User: The target is an HTH LytTR-type domain-containing protein from Nostocales.

Target sequence: MYTDVRSQSFFNRISNLVLKFYDHGEYVRVCSLEGIEDNLPIVSRYELDNGLKRLTKDYGFIHIQEEHYYLNINLVKSIRRGTNIDGKPVCYAQPRFYVKGVKLEELELPIKYFPLIQKALHIKR

Starting minibinder sequence: SRRQLERKLRQLQNDLRFYRRARRMVKTPAWAELLAARGPDAQQRAIRRVEEEIAATEAKIARVRRKLAQ

Predicted starting complex, target first:
């Protein structure tokens, strides 16, 4: 999916369909609610960077810096605190939708994102 | 817990399958052509990035498997 990140309809479409994406420098990994994962080459670094700023500022994406991806809070159902496999405190975000009747796996996030996401979920209710 | 480890392993195995598929895709002429707009090195940078992700994912899988064997 090559994006014209200047388009309003593009941002609305991304906000409704894409759960998260990874910026791998020369390509992105896109993870949709439909369970489809795809690779897209980054044709313009400048346009993608501007679009990422727009997504985080105006379209409900949060940059999860430690994991190198952007998470769409509009598609998160709930968040809970917990511990990871190393015994460290983390939070777990549950995606809002299921693919083919299968519940999508919770996303493990650094604990510092818990207050931000919890607040965002209360506002969007 | 064992359930957490099994879930993590499943997630990592999916990531590995994805990045192995990505490795094949970034080597295709179609991707090379699209990446050429970013300079003569872009395809090779993408290949290196994918190989790094594969190696990192394989290392994480090995660690989880060691924990499951305990």
């Amino acid at each position: 999916m090559y994006t014209d990140v200047r388009s309003q309809s593009f941002f609305n479409r991304i906000s409704n369909l894409v759960l998260k994406f990874y910026d791998h420098g020369e390509y992105v990994r896109v993870c949709s609610l439909e369970g489809i994962e795809d690779n897209l080459p980054i044709v313009s670094r400048y346009e993608l960077d501007n679009g990422l700023k727009r997504l985080t500022k105006d379209y409900g994406f949060i940059h999860i810096q430690e994991e190198h991806y952007y998470l769409n809070i509009n598609l998160v159902k709930s968040i809970r605190r917990g511990t990871n496999i190393d015994g460290k405190p983390v939070c777990y975000a549950q995606p809002r939708f299921y693919v083919k009747g299968v519940k999508l796996e919770e996303l493990e996030l650094p604990i510092k994102y818990f207050p931000l996401i919890q607040k965002a979920l209360h506002i969007k209710r | 817990s064992r359930r957490q480890l099994e879930r993590k392993l499943r997630q990592l195995q999916n990531d590995l399958r994805f990045y192995r598929r990505a490795r094949r895709m970034v080597k295709t002429p179609a991707w090379a052509e699209l990446l050429a707009a970013r300079g003569p090195d872009a395809q090779q940078r993408a290949i290196r990035r994918v190989e790094e992700e594969i190696a990192a994912t394989e290392a994480k899988i090995a660690r989880v498997r060691r924990k499951l064997a305990q």

Expert: All the structures and outcomes discussed here are model predictions, not laboratory measurements.

User: The first step is V50L, in the binder's third helix. What happens?

Expert: The modelled interface deteriorates. V50 rests against the target's Y27, and with leucine there the binder has no reliable docked position. Leucine is just as hydrophobic but longer, which suggests that space beside this ring is tight. The starting design remains the template, the best design so far and the base for the next mutation.

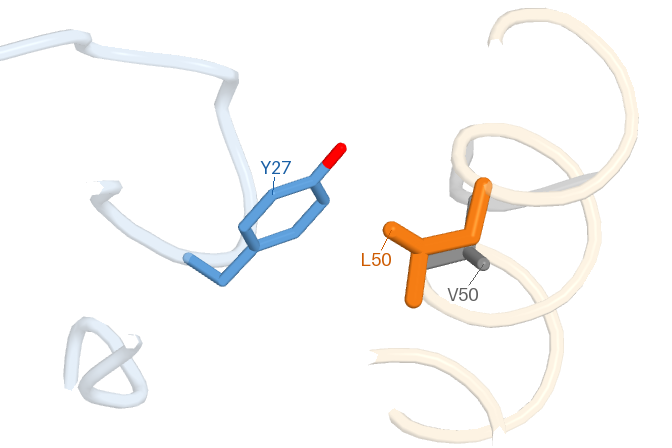
V50L beside the target's Y27, with the old side chain in gray, the new one in orange and the target in blue. Dashes in these pictures mark polar contacts in a single prediction; the text goes by what most predictions agree on, which may be fewer bonds.

User: What about Y19N/K67R, in the first and third helices?

Expert: The modelled interface holds about level, so neither mutation is kept. Y19 packs against and hydrogen-bonds to the target's H24 and R29, whereas the shorter asparagine only grazes the target's Y27. R67 preserves the lysine's salt bridge to the target's D86 and adds a hydrogen bond to the backbone of neighboring I85. Elsewhere, the binder's E53 gains a hydrogen bond to H24, and its R38 loses one to the target's G25 backbone. Gains and losses may cancel.

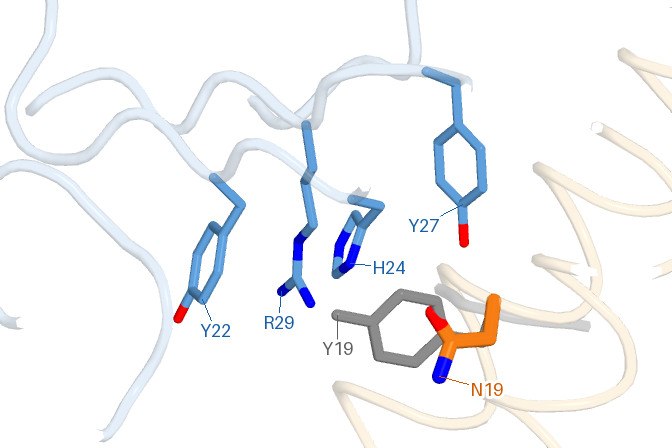
Y19N with the target's Y22, H24, Y27 and R29.

User: And A22P/V50I?

Expert: This pair makes the modelled interface deteriorate, leaving the binder's placement uncertain. A22 lies in the first helix, just brushing the target's N39, and proline there removes a backbone NH that helices rely on. Isoleucine, like leucine, adds bulk at position 50 beside the target's Y27. Either could be responsible.

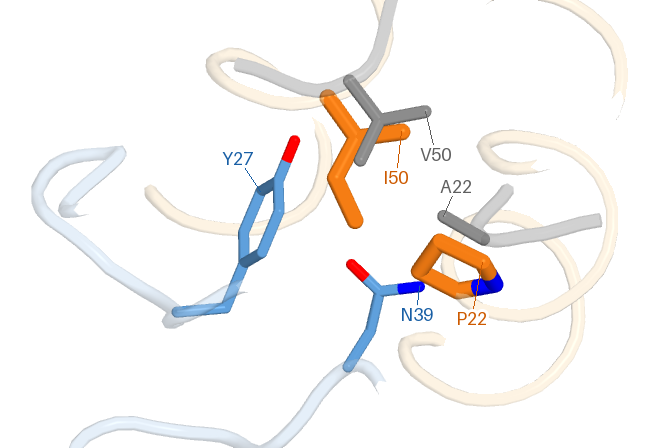
A22P/V50I with the target's Y27 and N39.

User: What does R38W do in the second helix?

Expert: The modelled interface deteriorates, and no dependable pose emerges. The binder's R38 forms a salt bridge with the target's E26, hydrogen-bonds to the backbone of G25 and I42, and packs along I42, V43 and R45 in the target. Tryptophan removes the like charge near that R45, but a rigid, neutral ring probably cannot replace arginine's long reach and hydrogen-bonding tip.

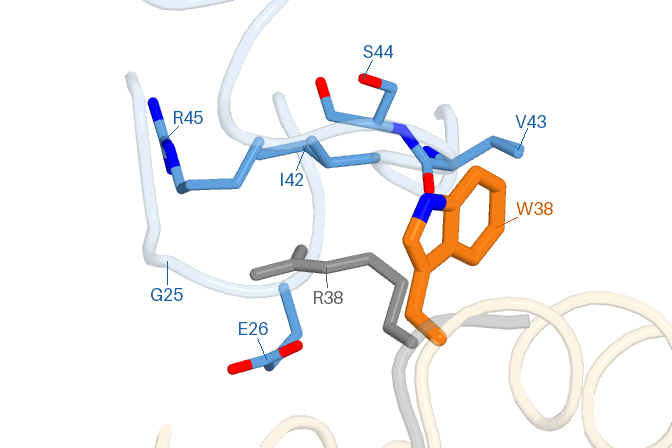
R38W laid onto the template's pose, with the target's G25, E26 and I42 to R45.

User: How does R38Y compare with the template?

Expert: Here the modelled interface deteriorates sharply, again without a trustworthy pose. Tyrosine's hydroxyl can donate a hydrogen bond, but it offers no positive charge to the target's E26. The likely lesson is that this loop needs arginine's polar network more than an aromatic surface.

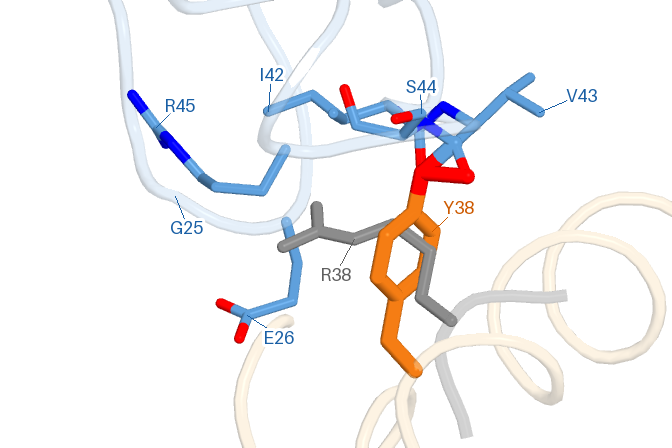
R38Y with the target's G25, E26 and I42 to R45.

User: Next is R7P/Y19F, both in the first helix.

Expert: A large deterioration of the modelled interface follows, and the docking becomes uncertain. R7 lies against the target's E105, and proline both removes that side chain and may kink the helix. F19 lacks the hydroxyl for hydrogen bonding to the target's H24 and R29. Since the Y19N pair was tolerated without those bonds, I suspect the proline, though it is not tested alone.

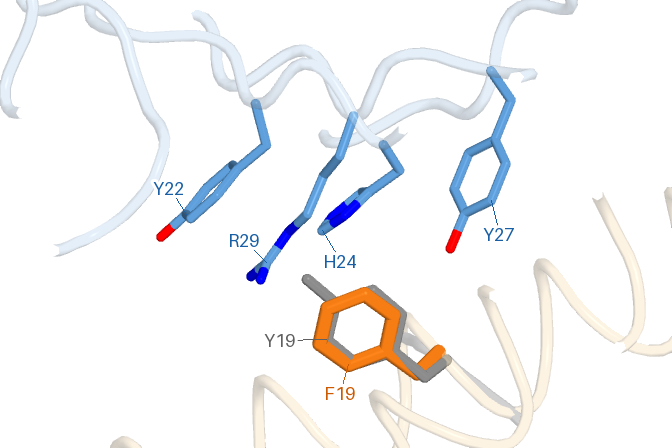
Y19F laid onto the template's pose, with the target's Y22, H24, Y27 and R29.

User: What comes of Q11R/R21T, along the same helix?

Expert: The modelled interface deteriorates, with no convincing placement of the binder. Q11 has no consistent partner and R21 only skims the target's E37, so the contacts explain little. Threonine's branched side chain is less suited to a helix than arginine's, which might contribute.

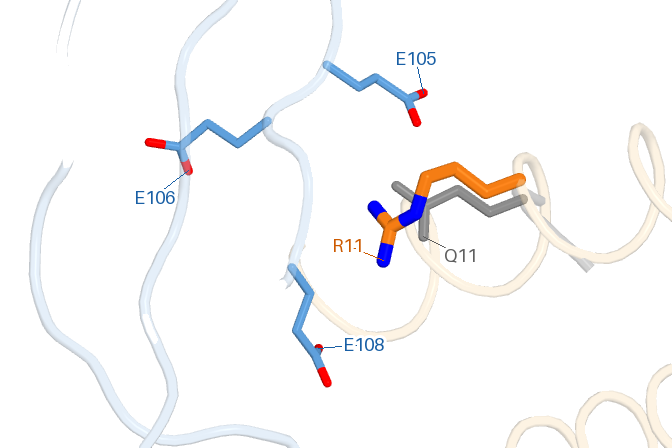
Q11R with the target's E105, E106 and E108.

User: And L5Q/K8N, near the binder's N terminus?

Expert: With these, the modelled interface deteriorates severely and the pose is no longer reliable. L5 packs against the target's I85, which K8 also touches lightly. Glutamine makes a hydrophobic contact polar, while asparagine is shorter than lysine and a poorer helix former. Together they may leave I85 without a suitable partner.

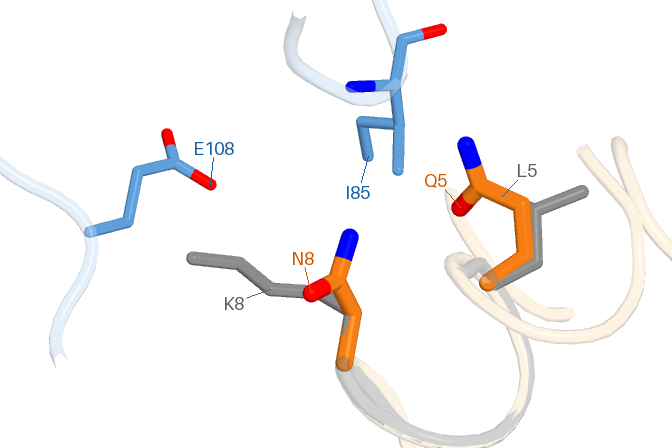
L5Q/K8N laid onto the template's pose, with the target's I85 and E108.

User: What is predicted for R10P/R38E?

Expert: The modelled interface deteriorates greatly, and the binder finds no settled position. Both arginines form salt bridges in the template, R10 with the target's E105 and R38 with its E26. Proline risks distorting the first helix, and glutamate would put a negative charge beside E26. Their shares of the damage cannot be separated.

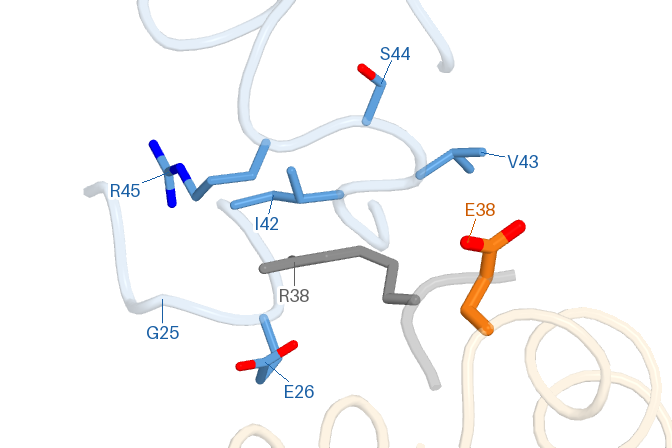
R38E laid onto the template's pose, with the target's G25, E26 and I42 to R45.

User: How about R38Y/A42Y?

Expert: The result is a steep deterioration of the modelled interface, with the docking in doubt. The binder's A42, in the third helix, makes only glancing contact with the target's E26. R38Y already causes a large decline alone, so this shows only that a second tyrosine nearby does not rescue it.

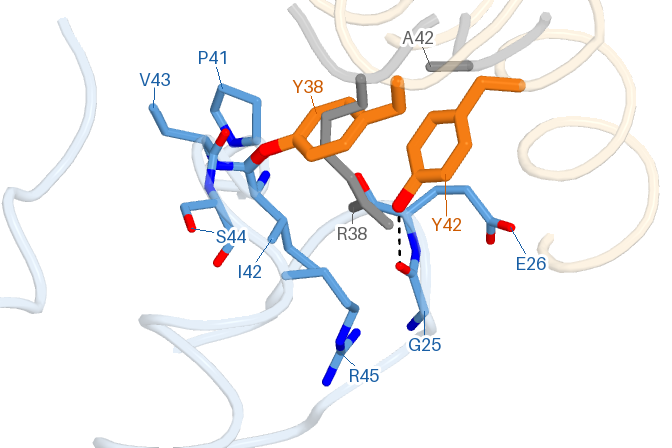
R38Y/A42Y with the target's G25, E26 and P41 to R45.

User: And A22L/R38I?

Expert: The modelled interface deteriorates and yields no credible pose. Leucine adds bulk where A22 sits close to the target's N39. Isoleucine could offer hydrophobic packing to the target's I42 and V43, but none of R38's polar bonds. This fits the other substitutions at 38, although A22L may share the blame. The template is still the starting design.

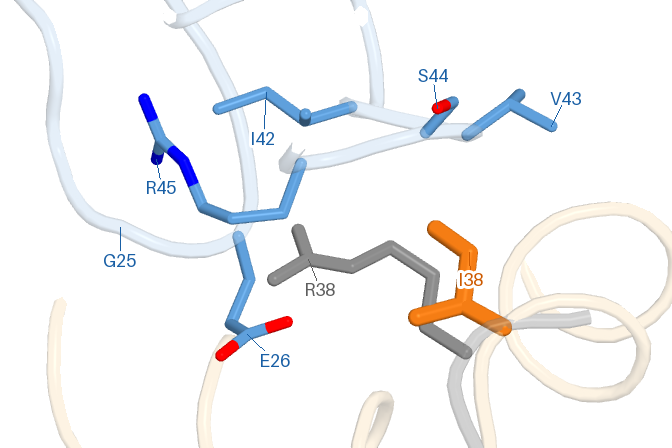
R38I laid onto the template's pose, with the target's G25, E26 and I42 to R45.

User: What happens with F18H/V50A, in the first and third helices?

Expert: The modelled interface improves greatly, and this design becomes the template. F18 packs across the target's R29, E37, D38 and N39, a very polar patch. Histidine keeps most of that packing, and its ring nitrogens add hydrogen bonds to E37 and N39. A50 withdraws to a faint contact with the target's Y27, while the binder's A22 now packs against that ring and its R21 forms a salt bridge with the target's D38. A better polar match and more room around Y27 are both plausible causes, and neither is isolated.

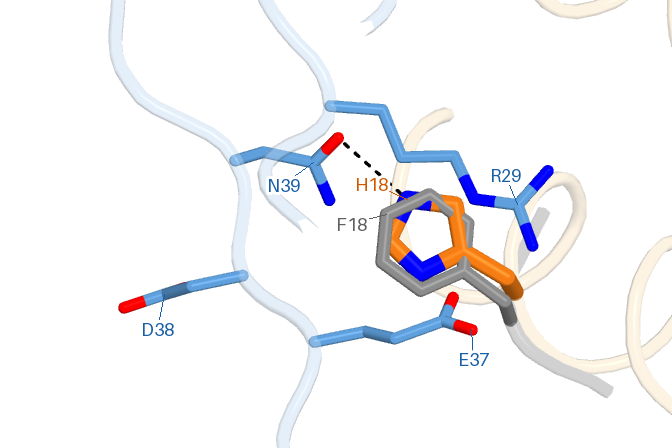
F18H with the target's R29, E37, D38 and N39.

User: On that template, what does H18F/W31F do?

Expert: It makes the modelled interface deteriorate sharply. F18 packs only on the target's E37, and although its backbone hydrogen-bonds to N39, its ring cannot make histidine's bonds. In the second helix, W31 spans the target's Y27, N39, L40 and P41, whereas the smaller F31 reaches only P41. New packing by the binder's A22 and M25 evidently does not compensate. Tryptophan's breadth probably matters, but both positions change together.

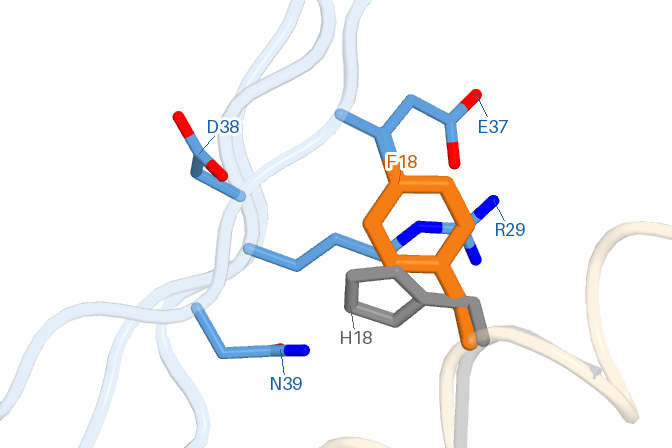
H18F with the target's R29, E37, D38 and N39.

User: Then D15I/L34W, in the first and second helices?

Expert: The modelled interface deteriorates heavily, and the binding position becomes unclear. Isoleucine cannot maintain D15's salt bridge to the target's R29. L34 sits against the target's P41, where tryptophan may be too bulky. Lost charge pairing, crowding or both could account for it.

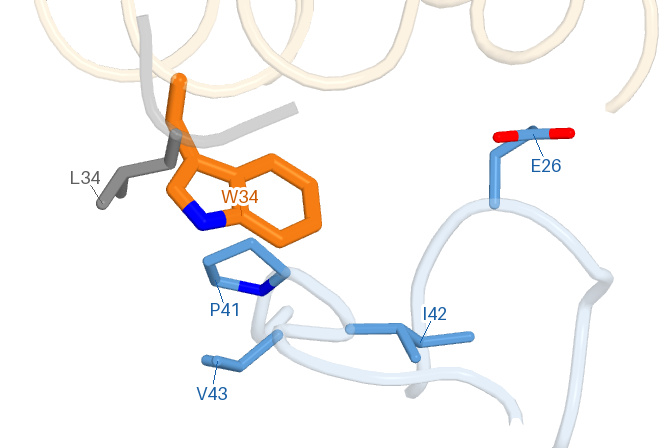
L34W with the target's E26, P41, I42 and V43.

User: What about L34S/K67P?

Expert: The modelled interface deteriorates. S34 still touches the target's P41, though with less hydrophobic surface than leucine. Near the end of the third helix, P67 gives up lysine's packing on the target's I85 and its salt bridge to D86. The binder's R63 loses its bridge to D86 too, so the proline may be disturbing that whole end.

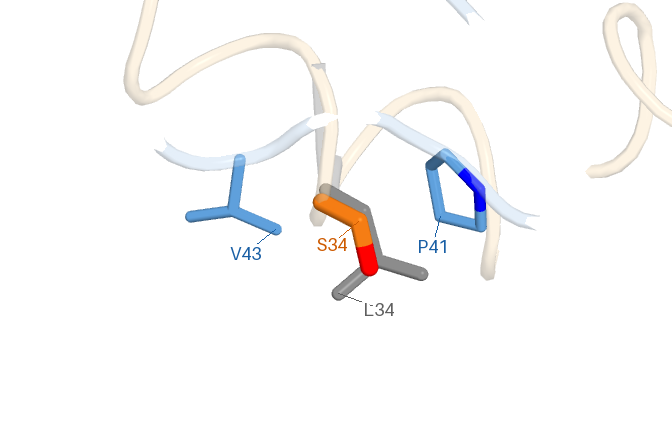
L34S with the target's P41 and V43.

User: And M25E, in the first helix?

Expert: The modelled interface improves, so M25E joins the template. Methionine simply packs against the target's N39, while glutamate hydrogen-bonds to it. The gain comes even though the binder's H18 and R21 lose their contacts with the target's D38. As a lone mutation, it is good evidence for the change, probably because an amide is better served by a hydrogen-bond acceptor than by a hydrophobic neighbor.

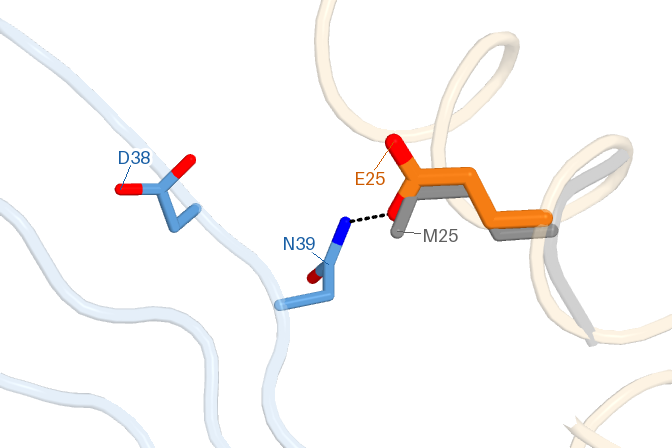
M25E with the target's D38 and N39.

User: What does R63K do in the third helix?

Expert: It leaves the modelled interface essentially unchanged, and the template keeps arginine. Lysine forms the same salt bridge with the target's D86, suggesting that positive charge counts for more here than the shape of the group carrying it.

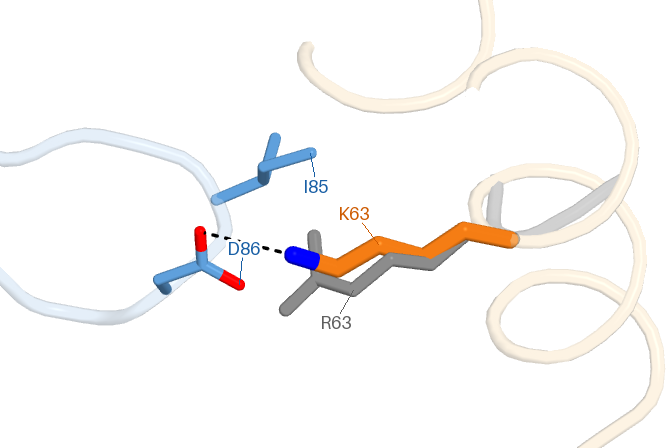
R63K with the target's I85 and D86.

User: How does H18F/E53N fare?

Expert: The modelled interface deteriorates. F18 retains packing on the target's R29 and E37 but loses histidine's hydrogen bonds to E37 and N39. In the third helix, N53 hydrogen-bonds to the target's H24, where E53 packs against it, while the binder's Y19 loses its own bond to H24. Both steps that restore F18 fare worse, which points toward histidine, though each includes another mutation.

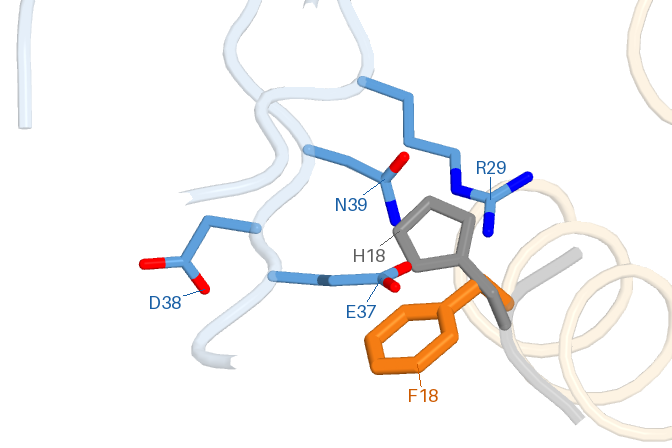
H18F with the target's R29, E37, D38 and N39.

User: What about N14H/A37P, in the first and second helices?

Expert: The modelled interface improves, and both mutations enter the template. N14 already hydrogen-bonds to the target's E37, and histidine keeps that bond while adding ring packing against the same residue. The binder's position 37 only brushes the target's V43, as either alanine or proline. The contacts make H14 the likelier contributor, but proline could be influencing the backbone.

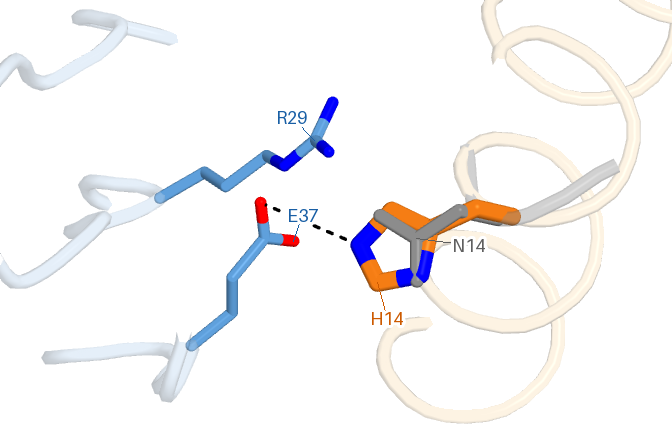
N14H with the target's R29 and E37.

User: Which design is best overall, and what does this target want from a binder?

Expert: The best carries N14H/F18H/M25E/A37P/V50A. Its modelled interface is greatly improved over the start, and its pose is predicted with confidence.

Final sequence: SRRQLERKLRQLQHDLRHYRRARREVKTPAWAELLAPRGPDAQQRAIRRAEEEIAATEAKIARVRRKLAQ

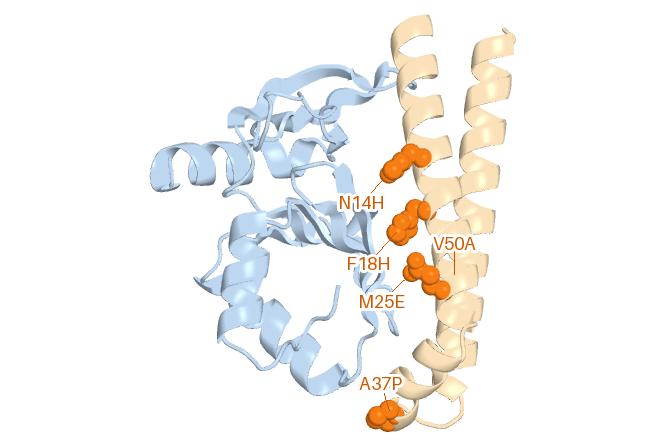
The whole final complex, with the target in pale blue, the binder in pale orange and the side chains that differ from the start as orange spheres.

The predictions favor polar partners for the target's strand residues E37 and N39: histidines at binder positions 14 and 18, which both pack and hydrogen-bond, and glutamate at 25. They also favor arginine at 38, pairing with the target's E26 and bonding to the nearby backbone. The best design keeps D15 opposite the target's R29 and positive residues at 63 and 67 opposite its D86, where lysine and arginine appear interchangeable.

For packing, the favored arrangement has a broad tryptophan at binder position 31 across the target's Y27 and P41, leucines at 34 and 35 on P41, leucine at 5 on I85, and small residues at 22 and 50 beside Y27. Much of this rests on paired mutations or retained contacts, so individual contributions are uncertain.

The predictions argue against replacing the binder's R38, enlarging position 50 or returning to purely hydrophobic side chains at 18 and 25. Proline is tolerated at 37, but every design with it at 7, 10, 22 or 67 fares worse, so it is best kept out of those helical positions.